The target was DYQ86_13920, a protein of the UPF0235 family, and the sequence used may be just one domain of it. The site in question combined several strands, neighbouring loops and the start of a helix.

Target sequence: MKSPEREPLPFLRQTAEGVTLAVRAQPGAKKTSVLGIYGEGASAQLKIAVQAPPIEGRANEALIAFLADAFSLPRRDVTLVAGETHRSKVFLLRGLTLPQAEQTVARQK

Starting antibody Fv, VH and VL: VH: QVQLVQSGAEVKKPGSSVKVSCKASGGTFSKYAISWVRQAPGQGLEWMGGILPIIGSANYAQKFQGRVTITADESTSTAYMELSSLRSEDTAVYYCARNDSSKSYGFGIWGQGTMVTVSS VL: DIQMTQSPSTLSASVGDRVTITCRASRDIYNLLAWYQQKPGKAPKLLIYLANKLQSGVPSRFSGSGSGTEFTLTISSLQPDDFATYYCQQSDESGPYTFGGGTKVEIK

All structures and outcomes here were computed, and none was measured in the lab. Numbering runs sequentially along each chain rather than by an antibody scheme. Binder residues carry VH or VL, and unprefixed residues belong to the target. Each design was compared with the parent, meaning the best design up to that point. The first parent was the starting Fv, which could not be placed on the target with confidence.

## Design 1: VH S57->R

VH S57, in CDR-H2, had no reliable contacts when it was swapped for a long, positively charged arginine. The modelled interaction got weaker, and the mutation was dropped. The variant had no dependable placement either, so contacts could not explain the difference.

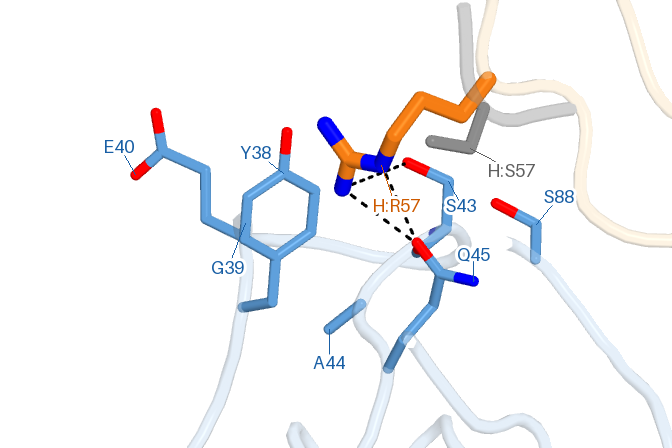
VH S57->R near Y38, S43, Q45 and S88, with the old side chain gray, the new one orange and target residues blue. The close-ups each come from a single predicted structure, whose polar contacts are dashed; some don't hold up in repeat predictions, and the text doesn't count them.

## Design 2: VH S57->D + VH Y105->G

This pair put a negative charge in CDR-H2 and removed an aromatic ring from CDR-H3. Neither old residue had an established partner. Again the modelled interaction weakened, and the parent stayed. With the binding mode still unresolved, neither mutation could be singled out.

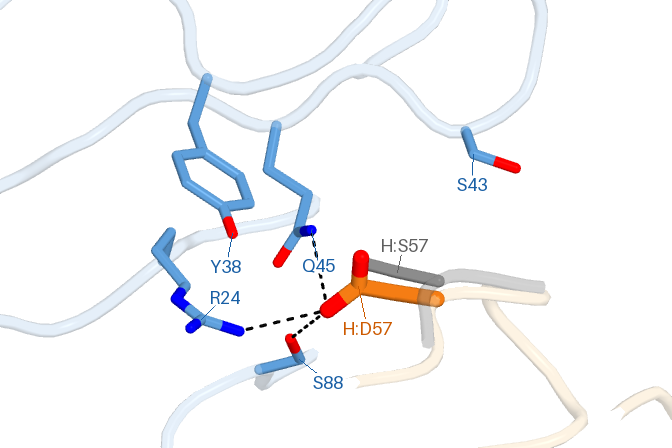
VH S57->D with R24, Y38, Q45 and S88.

## Design 3: VL E93->D

VL E93, in CDR-L3 and likewise without reliable contacts, was shortened by one methylene while keeping its charge. This strengthened the modelled interaction, and the design became the parent.

The Fv now had a defined placement, although VL D93 itself only grazed H86. So light a contact hardly explained the gain. Possibly the shorter side chain let the loop settle near the start of the target's helix.

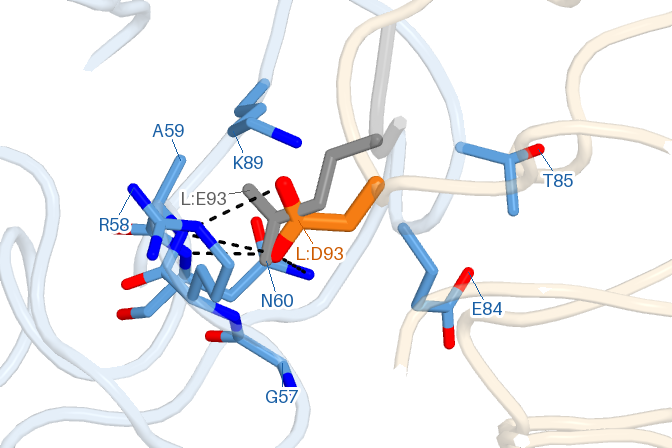
VL E93->D near G57, A59, N60 and K89, with the earlier binder overlaid on the variant's model.

## Design 4: VH N99->Q

VH N99, in CDR-H3, hydrogen-bonded to T85. Glutamine offered the same amide on a longer arm. The modelled interaction became much weaker, and the mutation was discarded.

The Fv could no longer be positioned reliably. Since the functional group was unchanged, reach was the likely problem: the extra methylene may have carried the amide past its partner or crowded the loop.

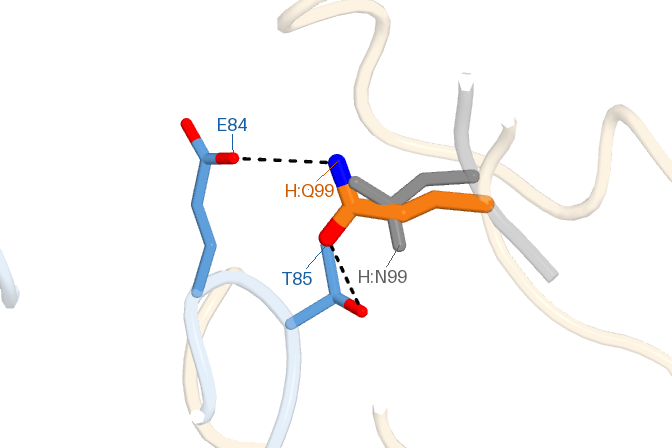
VH N99->Q beside E84 and T85.

## Design 5: VH L52->T

VH L52, in CDR-H2, rested against G83 and S88. Replacing it with the smaller, more polar threonine left the modelled interaction far weaker, so leucine stayed.

No trustworthy complex emerged. Threonine is short and branches right next to the backbone, and it probably could not cover the surface that leucine had filled.

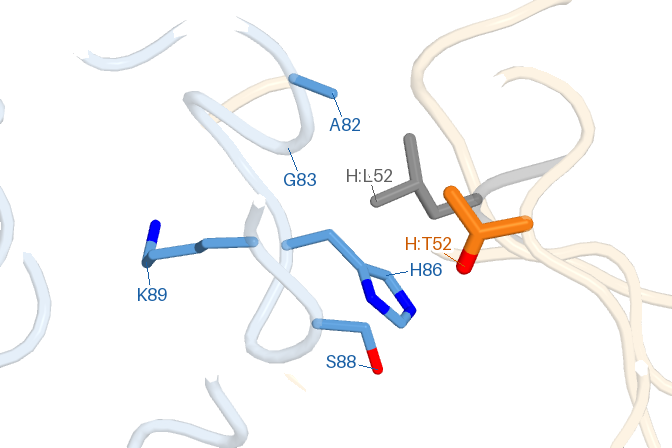
VH L52->T with A82, G83, H86 and S88.

## Design 6: VL D93->W + VL S94->R

Two neighbouring CDR-L3 residues were enlarged together. VL D93 had brushed H86, and VL S94 had brushed R87. The result was a weaker modelled interaction, and the pair was rejected.

The placement became uncertain. Tryptophan removed a charge and added considerable bulk, while arginine brought positive charge close to R87. Either could have been responsible.

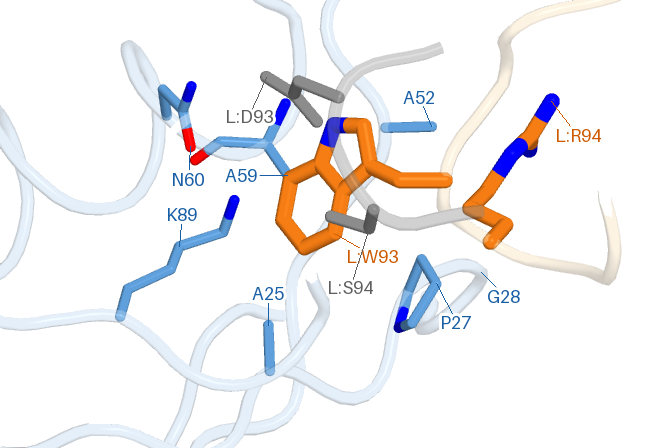
VL D93->W + VL S94->R overlaid on the parent's model, near P27, A59, N60 and K89.

## Design 7: VH L52->I

The leucine lying against G83 and S88 was exchanged for its isomer, preserving size and hydrophobicity. The modelled interaction weakened sharply, and the parent was retained.

As with threonine, the Fv lost its defined position. Both replacements branch at the beta carbon, whereas leucine branches one atom farther out. That suggested this spot depended on shape as well as hydrophobicity.

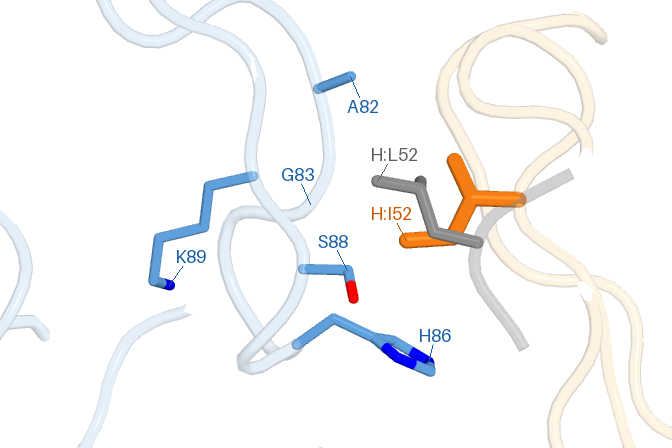
VH L52->I with A82, G83, H86 and S88.

## Design 8: VH K103->R + VL S94->L

VH K103, in CDR-H3, made only glancing contact with E84 and T85, as VL S94 did with R87. With both replaced, the modelled interaction grew stronger, and both mutations were carried forward.

VH R103 stayed peripheral, just reaching E61 and E84. VL L94 nestled against P27, A59 and R87, and its backbone hydrogen-bonded to R87. Elsewhere, VL N31 gained packing against E56, and the VL G95 backbone also bonded to R87.

Proline, alanine and the aliphatic stem of an arginine make a reasonable seat for leucine. That made VL L94 the more plausible contributor, but the mutations were not tested separately.

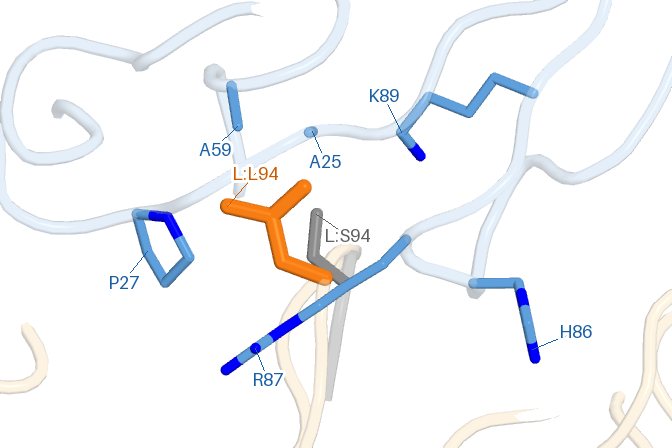
VL S94->L among A25, P27, A59 and R87.

## Design 9: VH S102->P

VH S102, in CDR-H3, lay at the edge of the interface in faint contact with E84. Proline at this position produced a much weaker modelled interaction and was not kept.

VH P102 touched E84 just as faintly, so the contacts offered no explanation. Proline restricts backbone angles and lacks an amide hydrogen, which may have disturbed the loop's conformation.

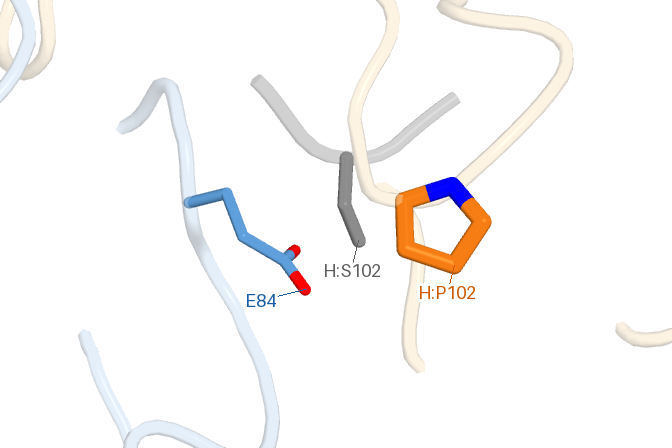
VH S102->P next to E84.

## Design 10: VL D93->N

In the current parent, VL D93 packed against G57, A59 and N60. It hydrogen-bonded to the backbones of A59 and N60 and to the N60 side chain, while its own backbone bonded to K89. Asparagine kept nearly the same shape without the charge. The modelled interaction was far weaker, so aspartate remained.

The variant had no reliable docking position. A carboxylate suits the start of a helix, where exposed backbone NH groups need acceptors, and asparagine turns one accepting oxygen into a donor group. Together with the earlier glutamate, this suggested a need for both negative charge and short reach.

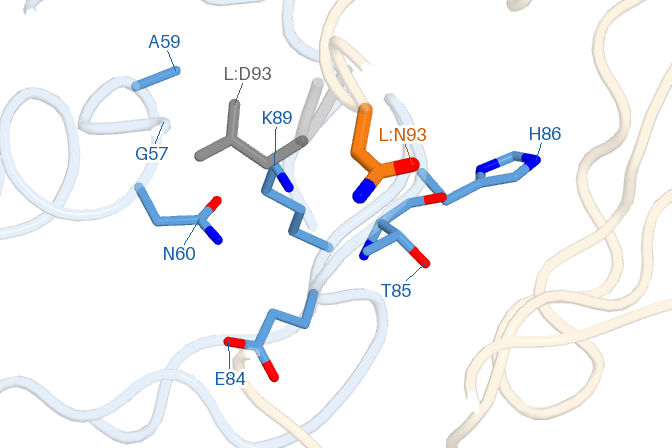
VL D93->N overlaid on the parent's model, with G57, A59, N60 and K89.

## Design 11: VH K31->Y + VL N31->I

VH K31, in CDR-H1, leaned on A82 and shared a backbone-to-backbone hydrogen bond with G83. VL N31, in CDR-L1, packed against E56 and bonded to its backbone. Changing both greatly weakened the modelled interaction, and neither mutation was kept.

The complex was no longer well defined. Isoleucine could not reproduce a side-chain hydrogen bond, and tyrosine may have fitted poorly against A82, but their effects could not be separated.

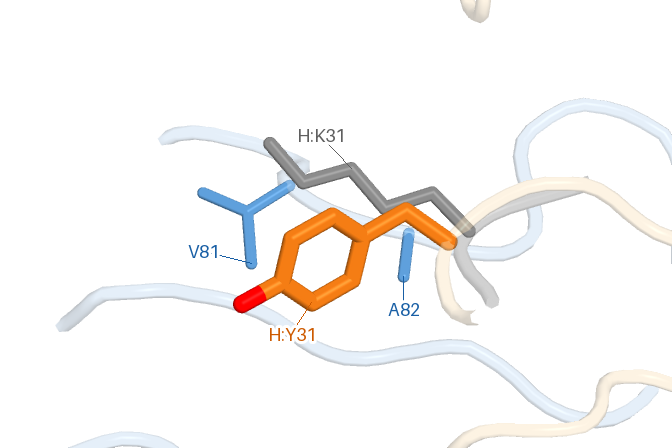
VH K31->Y beside V81 and A82.

## Design 12: VL L94->R + VL P96->G

VL L94 sat against P27, A59 and R87, with a backbone bond to R87, which VL P96 only skimmed. The modelled interaction came out much weaker with this pair, leaving the parent in place.

No convincing placement survived. Arginine may have been a poor match for a largely nonpolar patch beside R87, and glycine may have loosened CDR-L3. Both designs containing VL R94 fared worse, but each carried a second mutation.

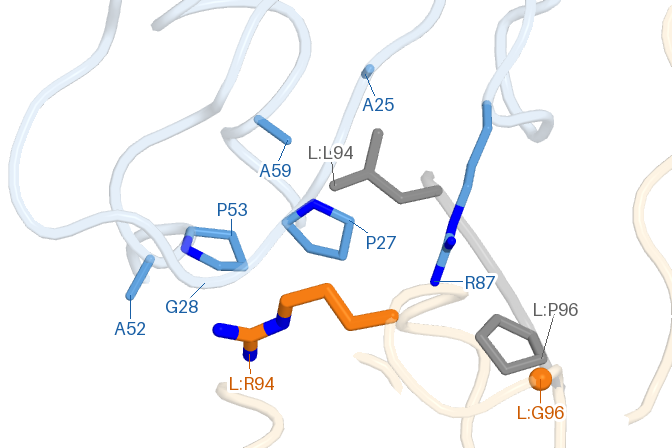
VL L94->R + VL P96->G overlaid on the parent's model, near A25, P27, A59 and R87.

## Design 13: VH K31->I + VH A58->Y

VH K31 again gave up its side chain, which had packed against A82 beside the backbone bond to G83. VH A58, in CDR-H2, had lightly touched R24, Y38 and H86. A large weakening of the modelled interaction followed, and the design was set aside.

Its position on the target was unresolved. Beta branching at VH 31 might have disturbed the backbone pairing, or tyrosine might have been too large for VH 58.

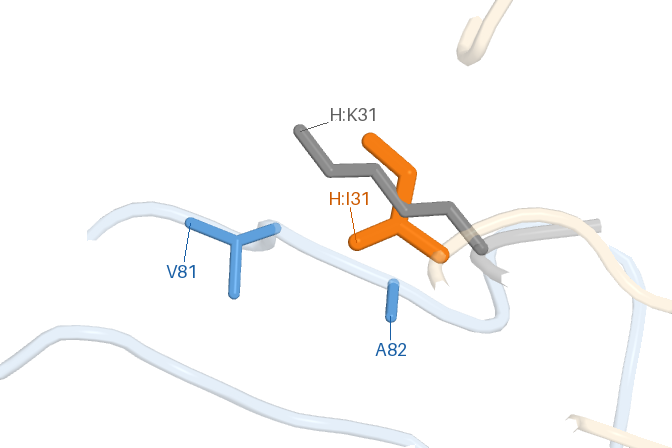
VH K31->I beside V81 and A82.

## Design 14: VH I55->L

VH I55, in CDR-H2, packed against Q45, S88 and V90, and its backbone hydrogen-bonded to S43. Moving the side-chain branch outward made the modelled interaction stronger, and this design took over as parent.

VH L55 kept those packing partners and also reached A22, although the bond to S43 disappeared. The VH S57 backbone gained a bond to H86, and VL Y30 gained packing against G57, while VL N31 and VL L50 stopped packing against E56. Leucine probably fitted the face of the strands better, with a small adjustment spreading across the interface.

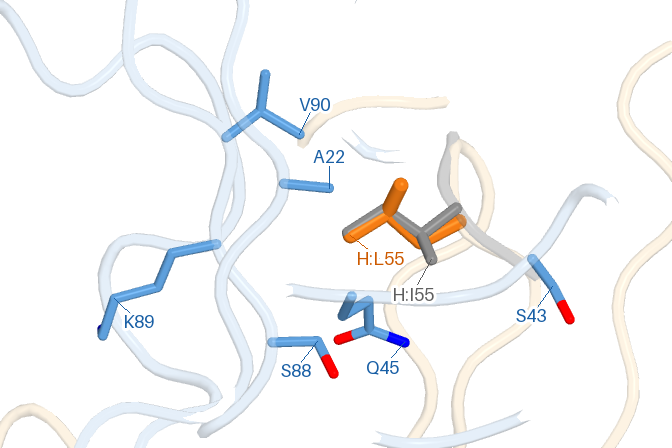
VH I55->L with A22, S43, Q45, S88 and V90.

## Design 15: VH N59->V + VH Y105->L

Both old residues were marginal: VH N59, in CDR-H2, grazed R24, H86 and R87, and VH Y105 grazed N60 and E84. The modelled interaction was essentially unchanged, so the parent was kept.

VH V59 packed against H86 and VH L105 against E84. R58 gained packing from VL L32 and a salt bridge with VL D93, but the VH G50 backbone lost its bond to H86. The gains and the loss may simply have cancelled.

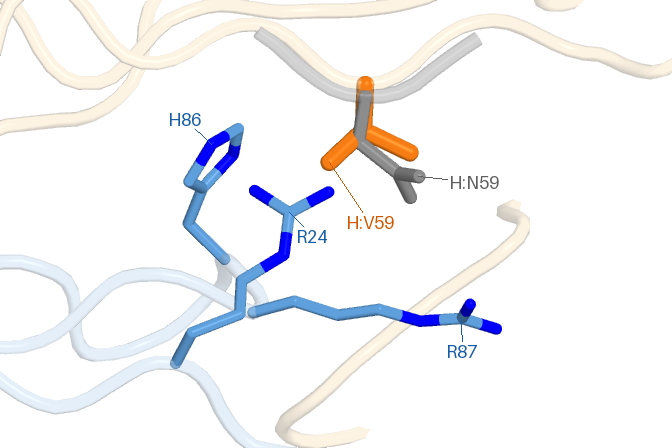
VH N59->V with R24, H86 and R87.

## Design 16: VL Y30->D

VL Y30, in CDR-L1, lay across P53, E56 and G57. With aspartate in its place, the modelled interaction got weaker, and tyrosine was retained.

VL D30 made only slight contact with G57 and R58. VL L32 shifted its packing from G57 to R58, VL Y97 gained a bond to the H86 backbone, and the VH A58 backbone lost its bond to R24. Aspartate likely could not replace the ring's broad cover of this loop, and its charge may have been unwelcome near E56.

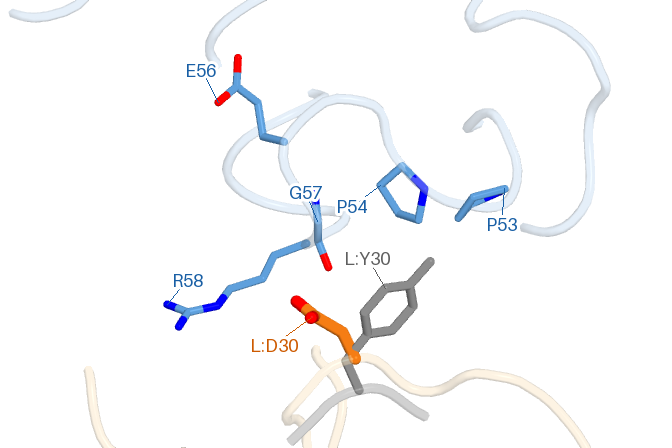
VL Y30->D near P53, E56, G57 and R58.

## Design 17: VH S57->R

This mutation returned in a parent where VH S57 hydrogen-bonded to R24, Q45 and S88, with its backbone bonded to H86. The modelled interaction became far weaker, and serine stayed.

The Fv could not be placed with any certainty. Arginine probably overfilled a compact polar site and put positive charge beside R24. This was consistent with Design 1, although that earlier parent had offered no contacts to interpret.

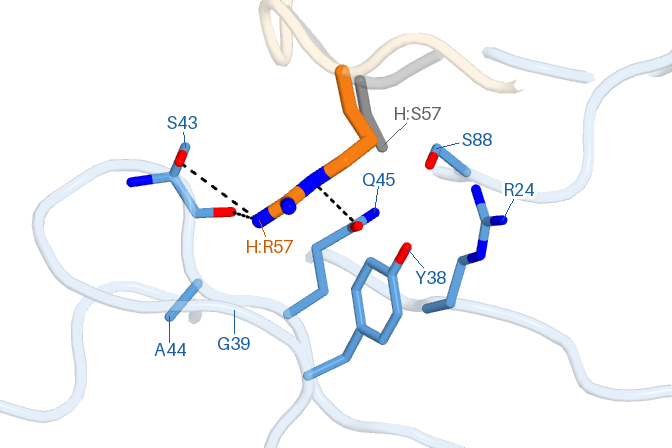
VH S57->R with R24, Y38, Q45 and S88.

## What the predictions favored

The best design overall was Design 14, carrying VH I55->L + VH K103->R + VL E93->D + VL S94->L. Its modelled interaction was far stronger than that of the starting Fv, and its interface was predicted with confidence.

Final sequence: VH: QVQLVQSGAEVKKPGSSVKVSCKASGGTFSKYAISWVRQAPGQGLEWMGGILPILGSANYAQKFQGRVTITADESTSTAYMELSSLRSEDTAVYYCARNDSSRSYGFGIWGQGTMVTVSS VL: DIQMTQSPSTLSASVGDRVTITCRASRDIYNLLAWYQQKPGKAPKLLIYLANKLQSGVPSRFSGSGSGTEFTLTISSLQPDDFATYYCQQSDDLGPYTFGGGTKVEIK

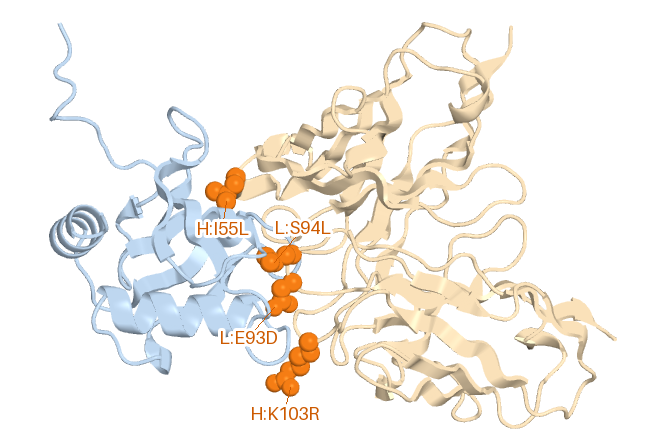
The whole final complex, with the target pale blue, the binder pale orange and side chains that differ from the start as orange spheres.

On the VL side, the predictions favored a short carboxylate at VL 93, accepting hydrogen bonds from the helix start at A59 and N60. They also favored an aromatic ring at VL 30 over P53, E56 and G57. Leucine at VL 94 suited the patch formed by P27, A59 and R87, though it was only introduced alongside VH R103.

On the VH side, they favored leucine at VH 52, against A82, G83, H86 and S88, and at VH 55, against A22, Q45, S88 and V90. VH 57 was best left as a small hydrogen-bonding serine among R24, Q45 and S88, and VH 99 as asparagine. The loop from G83 to R87 was held by both chains, through backbone bonds from VH K31, VH G50, VH S57, VL D93 and VL L94, with VH A33 against H86 and VL Y97 against T85.

The changes to avoid were beta branching at VH 52 or VH 55, arginine at VH 57, extra length at VH 99, proline at VH 102, aspartate at VL 30, and a longer or neutral side chain at VL 93. Replacing VH K31 or putting arginine at VL 94 also looked unfavorable, but only in paired mutations. Throughout, the predictions rewarded exact reach and shape, and even chemically conservative swaps could change the modelled interaction greatly.